Minibinder edits against a fimbrial usher protein

The target was a fimbrial outer membrane usher protein from Enterobacteriaceae, possibly a single domain of it.

Target sequence: MVDFETETSKPFYFLARRADGEPLTFGYEVEDDEGNNVGLVGQGSRVFIRTEKVPVSVKVATDKQQGLFCKITFDKQIDENNVYICR

Starting minibinder, 93 residues: NSEEETKEEIRQIKKRLNRFQKELKNIISMKKKNSEEAKKKIKKLLNNLQVFEDFLKEEYEEAGDKDKELIKVILQALKIIKRMKKQLIKLSQ

Co-folded model of the target and the binder:
């Protein structure tokens, strides 16, 4: 099977909330496992990332200056009907 | 309430853009622009601008015509980001 989107990053969107049930703040930065900025939290607590594939996890910087993050983990696919929890 | 949410979203876009502009000014004011410190700051700012640009393009597509004020701010931010990226590329030469 040939994947016509090979070797380029692509956008992924998913809904997420904090562990306490509150929405994530618009503009929070999203990082990969290496600390690279790969996305941001958008309108309605919808998270945008641009990666080559669905990552195992990402971190959302809730206070980057203090080094505070929460983590979102994926199971191979991003389910558009799911609300992910950032722990 | 969606009107208050839109106002806050606009404020956050402008706040982040202003922060990037300050970072660019700081880089421009460095006396040793070819130092390893300057090169790292340029590369990091370019990356962050690219991610922000991509994010804004996606938010533009998702906002639709109903959020005219938000769309206007996004388009203005994209123009500024494009100019900043050109300036940073020139500084890296």

The site lay mostly on strands, taking in target Y13, F26 to E29, N37 to Q43, R46, F48, R50 and K64. Binder helix 1 (including positions 8 to 19) and helix 2 (including 44 to 63) faced it. All structures and binding outcomes were computed, and none was measured. Each mutant was made from the best design so far, called the parent. Residues below are the binder's unless marked as target.

1. N48->Q and F55->Q. N48 grazed target N37, while F55 lay against target F26, L40, V41, G42 and F48. Introducing these edits was predicted to lower binding sharply. No reliable bound arrangement emerged. Polar glutamine was probably a poor substitute for a ring on this hydrophobic patch, though the edits were not separated.

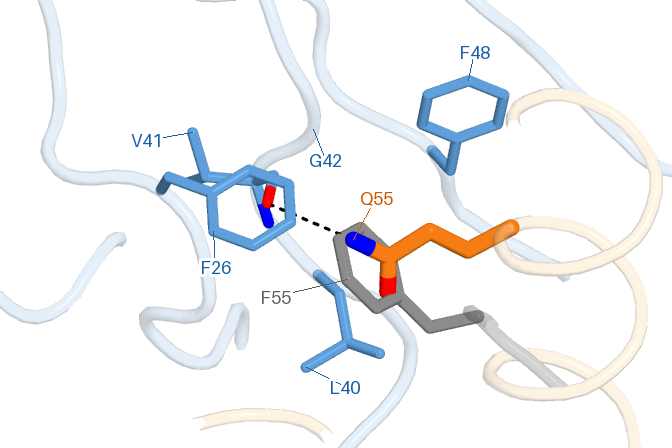
F55->Q beside target F26, L40 and F48, with the old side chain gray, the new one orange and target residues blue. Only one of the repeated predictions is pictured each time, with dashes for its possible hydrogen bonds; the text follows the consensus of the predictions, so the two can differ.

2. R16->E and E58->L. R16 touched target L40 and formed a salt bridge with target E29; E58 contacted target Y13 and F48, hydrogen bonding to the former. Predicted affinity stood below the parent's. E16 paired with target K64 but sat near the like charge of target E29, and L58 kept only target F48. Repulsion or the lost hydrogen bond could have been responsible.

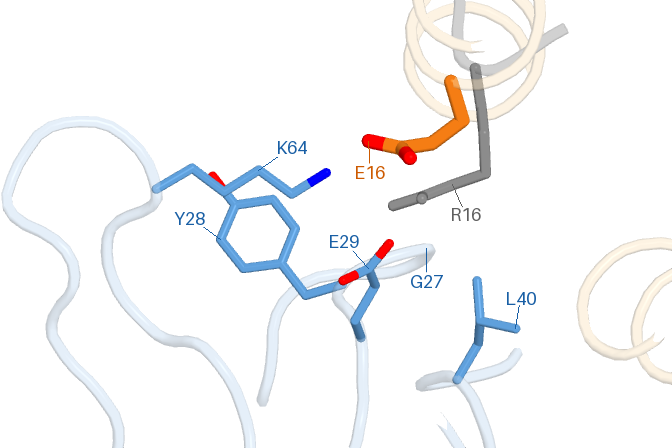
R16->E with target E29, L40 and K64.

3. E9->D and E59->Y. E9 rested on target F26; E59 lay against target G42 and Q43, hydrogen bonding to the latter's side chain and backbone. In the model, this mutant engaged the target less strongly than the parent. D9 and Y59 both touched target F26, and N47 gained a bond to the target N37 backbone. Losing the hold on target Q43 was the likely cost.

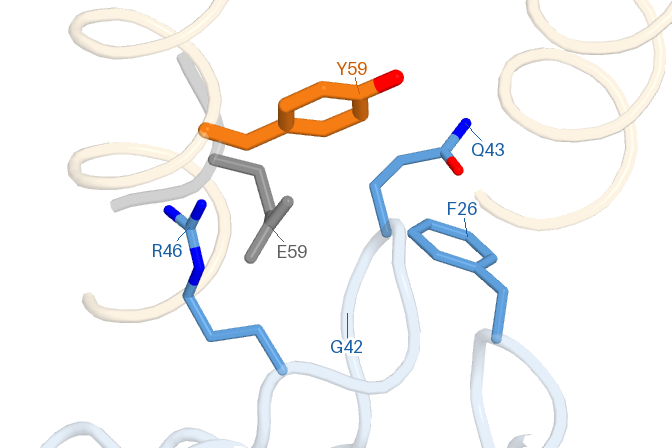
E59->Y with target F26, G42 and Q43.

4. D54->A and E58->S. Both old residues touched target F48, with D54 also salt-bridged to target R50 and E58 bonded to target Y13. Given these edits, the mutant was expected to far surpass the parent, and it became the new parent. A54 still met target F48, while S58 touched target Y13 and hydrogen bonded to target R46. Smaller, uncharged side chains may have let the helix settle against the aromatic rings, outweighing the lost salt bridge.

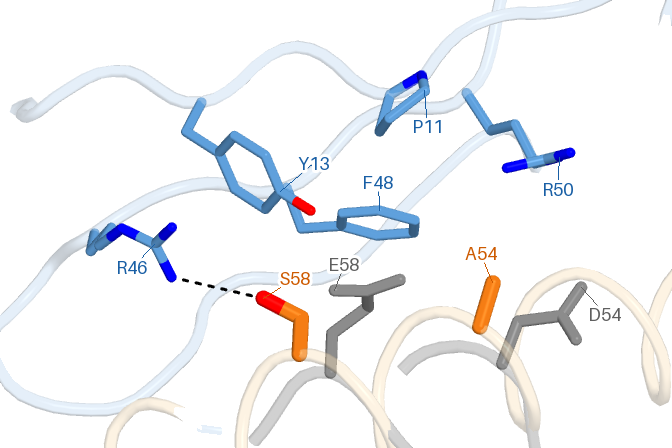
D54->A and E58->S with target Y13, R46, F48 and R50.

5. R16->K and R19->H. Both arginines formed salt bridges with target E29, and R16 also touched target L40. The substitutions were predicted to leave binding about intact, and the parent was kept. K16 preserved both interactions, whereas H19 made no lasting contact, suggesting that the bridge from position 19 was dispensable.

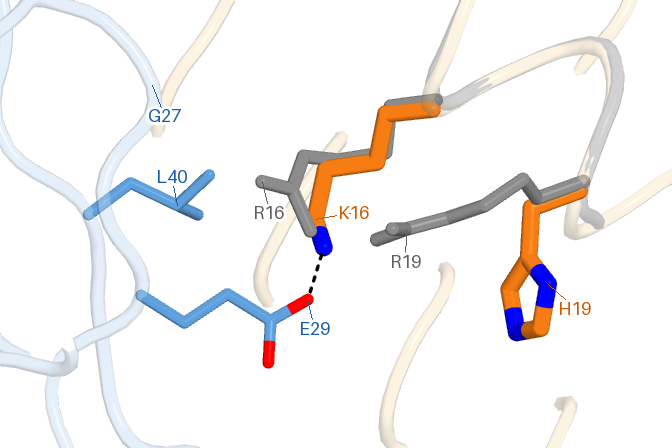
R16->K and R19->H with target E29 and L40.

6. E8->A and E9->N. E8 had no consistent contact, and E9 rested on target F26. Computed affinity stood above the parent's, so both edits were carried forward. A8 stayed clear of the target and N9 still met target F26. The contacts did not explain the gain, though shedding negative charge may have helped.

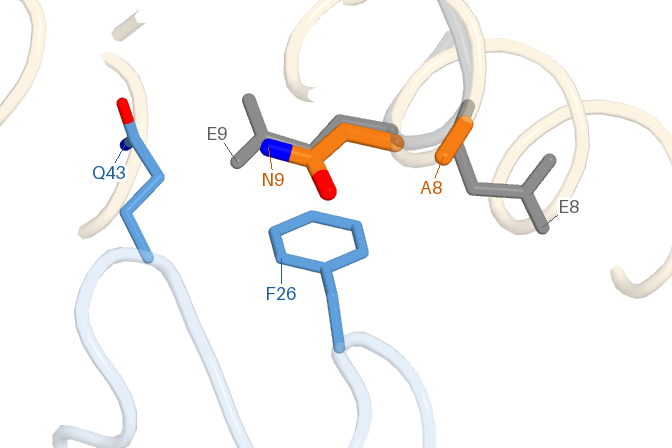
E8->A and E9->N with target F26 and Q43.

7. R16->N and E62->L. R16 touched target L40 and paired with target E29, while E62 paired with target R46. This mutant was modelled as engaging the target more strongly, and it replaced the parent. N16 hydrogen bonded to the target G27 backbone, Q12 gained contact with target G27 and Y28, and L62 only brushed target Q43 and R46. A closer fit of helix 1 plausibly outweighed the exposed salt bridges, which water tends to weaken.

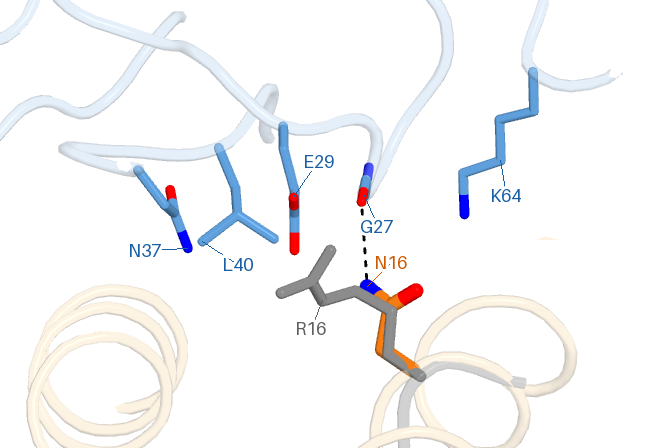
R16->N with target G27, E29 and L40.

8. Q12->T and A63->H. Q12 spanned target F26, G27 and Y28; A63 scarcely reached target Q43. The mutant was expected to fall short of the parent. H63 settled against target Q43, but T12 kept only target F26, N16 lost its backbone bond, and E59 lost part of its hold on target Q43. Threonine may have been too short, or histidine may have displaced E59.

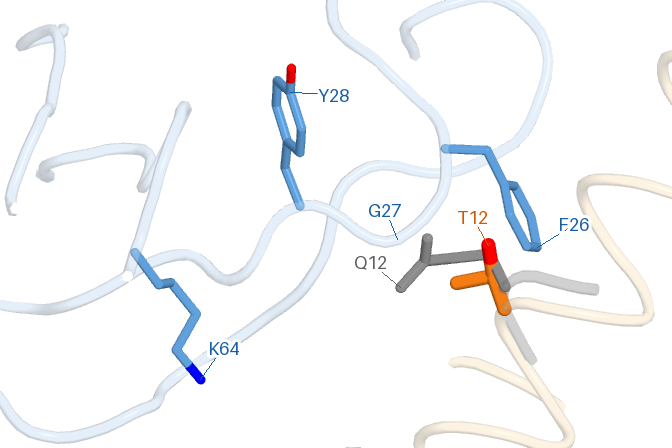
Q12->T with target F26, G27 and Y28.

9. N16->M and F52->E. N16 bonded to the target G27 backbone, and F52 covered target L40. Introducing the pair lowered predicted binding. M16 touched target G27 without the bond, E52 hardly reached target L40, and Q12 and V51 lost some packing. Both the missing amide and a charge beside leucine were plausible causes.

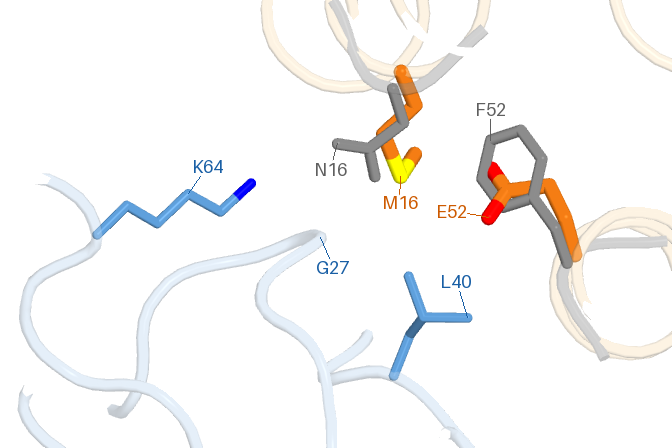
N16->M and F52->E with target G27 and L40.

10. N48->S and V51->Y. N48 grazed target N37, and V51 sat on target V38 and G39. Modelled affinity fell below the parent's. S48 lost touch with the target. Y51 left target G39, contacted target F4, V38 and R50, and bonded to the last one's backbone, while Q50 also reached target F4. Despite these additions, the ring may have been too bulky to seat over glycine.

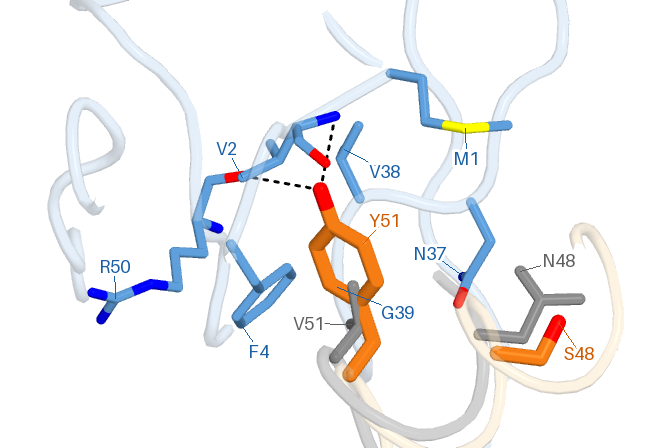
V51->Y and N48->S with target F4, N37, V38, G39 and R50.

11. N9->G and F52->V. N9 lay against target F26, and F52 against target L40. The mutant was predicted to engage the target far less strongly than the parent. V52 still met target L40, but G9 scarcely reached target F26, and Q12 and I13 both lost that ring. New contacts from E5, S58 and L70 evidently did not compensate. Glycine, which destabilizes helices, may have loosened helix 1.

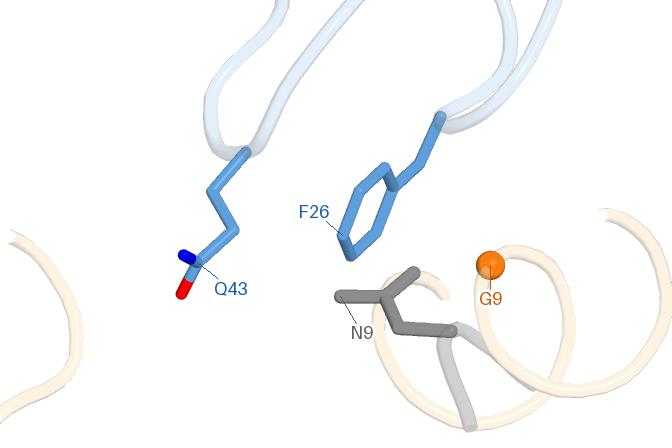
N9->G with target F26 and Q43.

12. S58->L and E59->Q. S58 touched target Y13 and bonded to target R46. E59 by now contacted target F26, G42 and Q43, with hydrogen bonds to the last and a salt bridge to target R46. Given these edits, binding was expected to fall short of the parent's. L58 lay on target Y13 and F48, and Q59 bonded to target Y13 and Q43. Neither held target R46, which probably accounted for the decline.

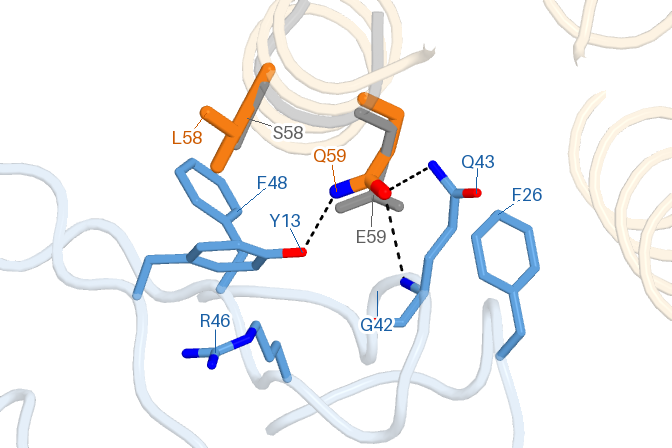
S58->L and E59->Q with target Y13, Q43, R46 and F48.

13. V51->S and L62->S. V51 sat on target V38 and G39, while L62 brushed target Q43 and R46. The two serines were predicted to lower binding. S51 shifted to target N37 and bonded to its backbone, and S62 made no lasting contact. S58 gained contacts, but E59 lost target G42 and its backbone bonds with target Q43. Without valine's nonpolar bulk, helix 2 may have slipped.

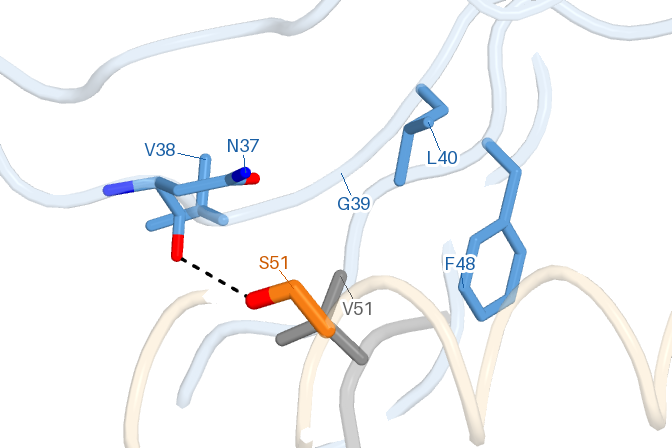
V51->S with target N37, V38 and G39.

14. Q12->L and N47->F. Q12 spanned target F26, G27 and Y28, and N47 bonded to the target N37 backbone. Predicted affinity stood far below the parent's. L12 kept only target F26, F47 just grazed target N37, and V51 lost target G39. Leucine apparently lacked glutamine's reach, as threonine had, and phenylalanine's side chain could not supply the hydrogen bond.

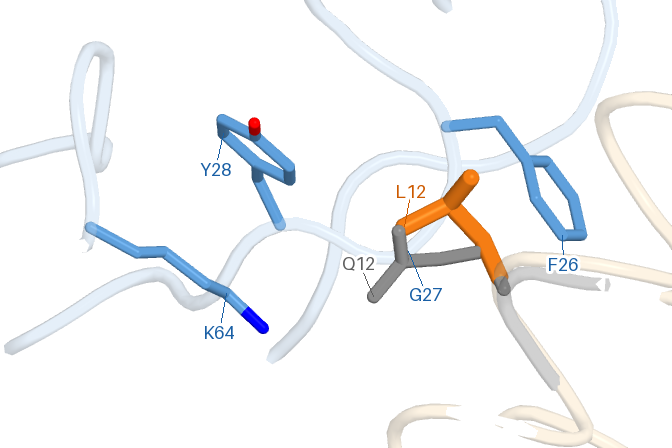
Q12->L with target F26, G27 and Y28.

15. I13->W and E59->F. Both old residues touched target F26, and E59 also held target G42, Q43 and R46. In the prediction, the mutant engaged the target far more weakly, with no dependable placement of the binder. Large rings may have crowded target F26 while removing the polar anchor at position 59.

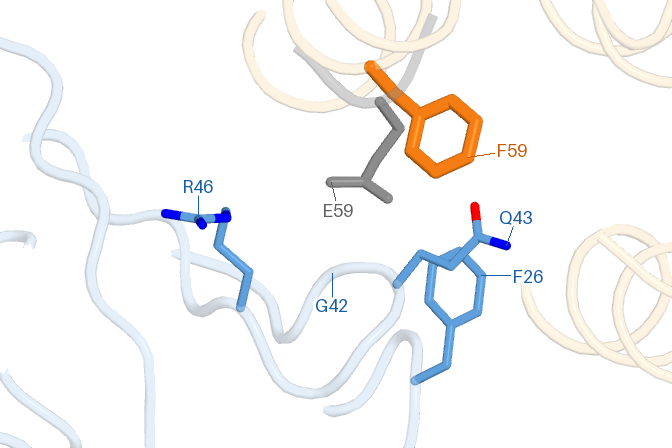
E59->F with target F26, G42, Q43 and R46.

16. L46->V and N47->Y. L46 had no consistent contact, and N47 bonded to the target N37 backbone. The mutant was expected to roughly equal the parent, which was retained. V46 reached target F4, and Y47 kept the backbone bond. Set beside mutant 14, this suggested that hydrogen bonding mattered more than size at position 47.

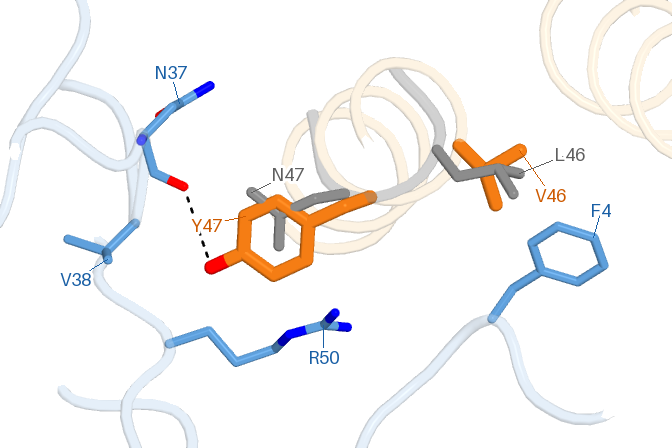
N47->Y and L46->V with target F4 and N37.

17. R19->H and F55->Y. R19 paired with target E29 but sat near the like charge of target K64; F55 covered target F26, L40, V41, G42 and F48. These edits left predicted binding about intact, so the parent stood. H19 again made no lasting contact. Y55 kept the ring's packing and added backbone bonds to target G27 and V41, while E59 lost target F26. Burying the hydroxyl may have cost about what its bonds returned.

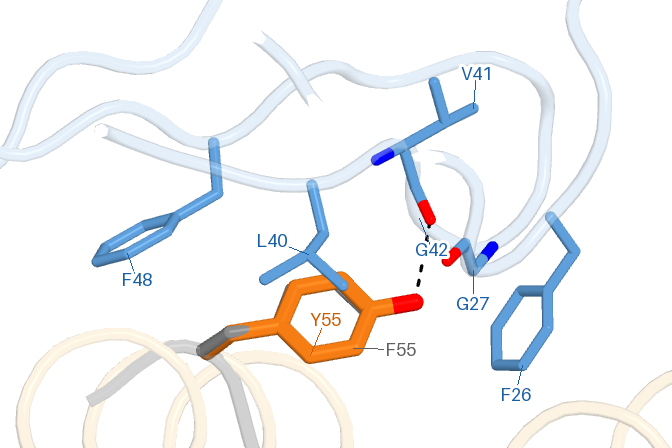
F55->Y with target F26, G27, L40, V41 and F48.

The best design overall was mutant 7, carrying E8->A, E9->N, R16->N, D54->A, E58->S and E62->L. It had a confidently modelled interface and was predicted to bind far better than the start.

Final sequence: NSEEETKANIRQIKKNLNRFQKELKNIISMKKKNSEEAKKKIKKLLNNLQVFEAFLKSEYELAGDKDKELIKVILQALKIIKRMKKQLIKLSQ

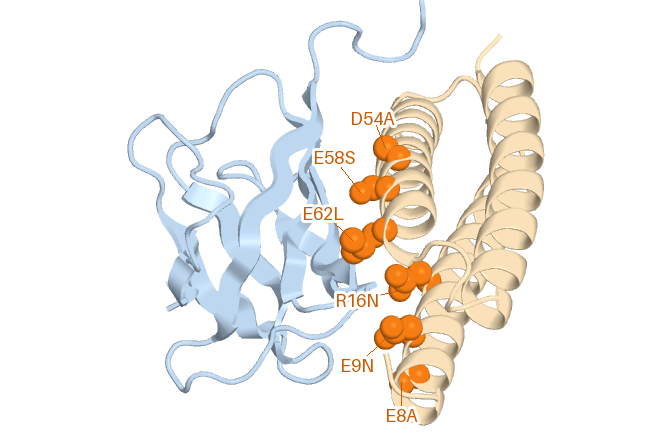
The final complex, with the target pale blue, the binder pale orange and side chains that differ from the start as orange spheres.

Because edits came in pairs, preferences at single positions remained inferences. The predictions favored a nonpolar core: phenylalanine or tyrosine at 55 over target F26, L40 to G42 and F48, F52 on target L40, and compact V51 on target V38 and G39. They favored small, uncharged residues at 54 and 58, and glutamate at 59 to hold target Q43 and R46. Helix 1 did best with N9, Q12 and I13 around target F26 and N16 bonded to the target G27 backbone. Position 47 suited a side chain able to bond to the target N37 backbone. The salt bridges from 16, 19, 54 and 62 appeared expendable.

The predictions disfavored mutants with glycine at 9, threonine or leucine at 12, tryptophan at 13, glutamate or methionine at 16, phenylalanine at 47, tyrosine or serine at 51, loss of the ring at 52 or 55, leucine at 58, or any tested replacement of E59.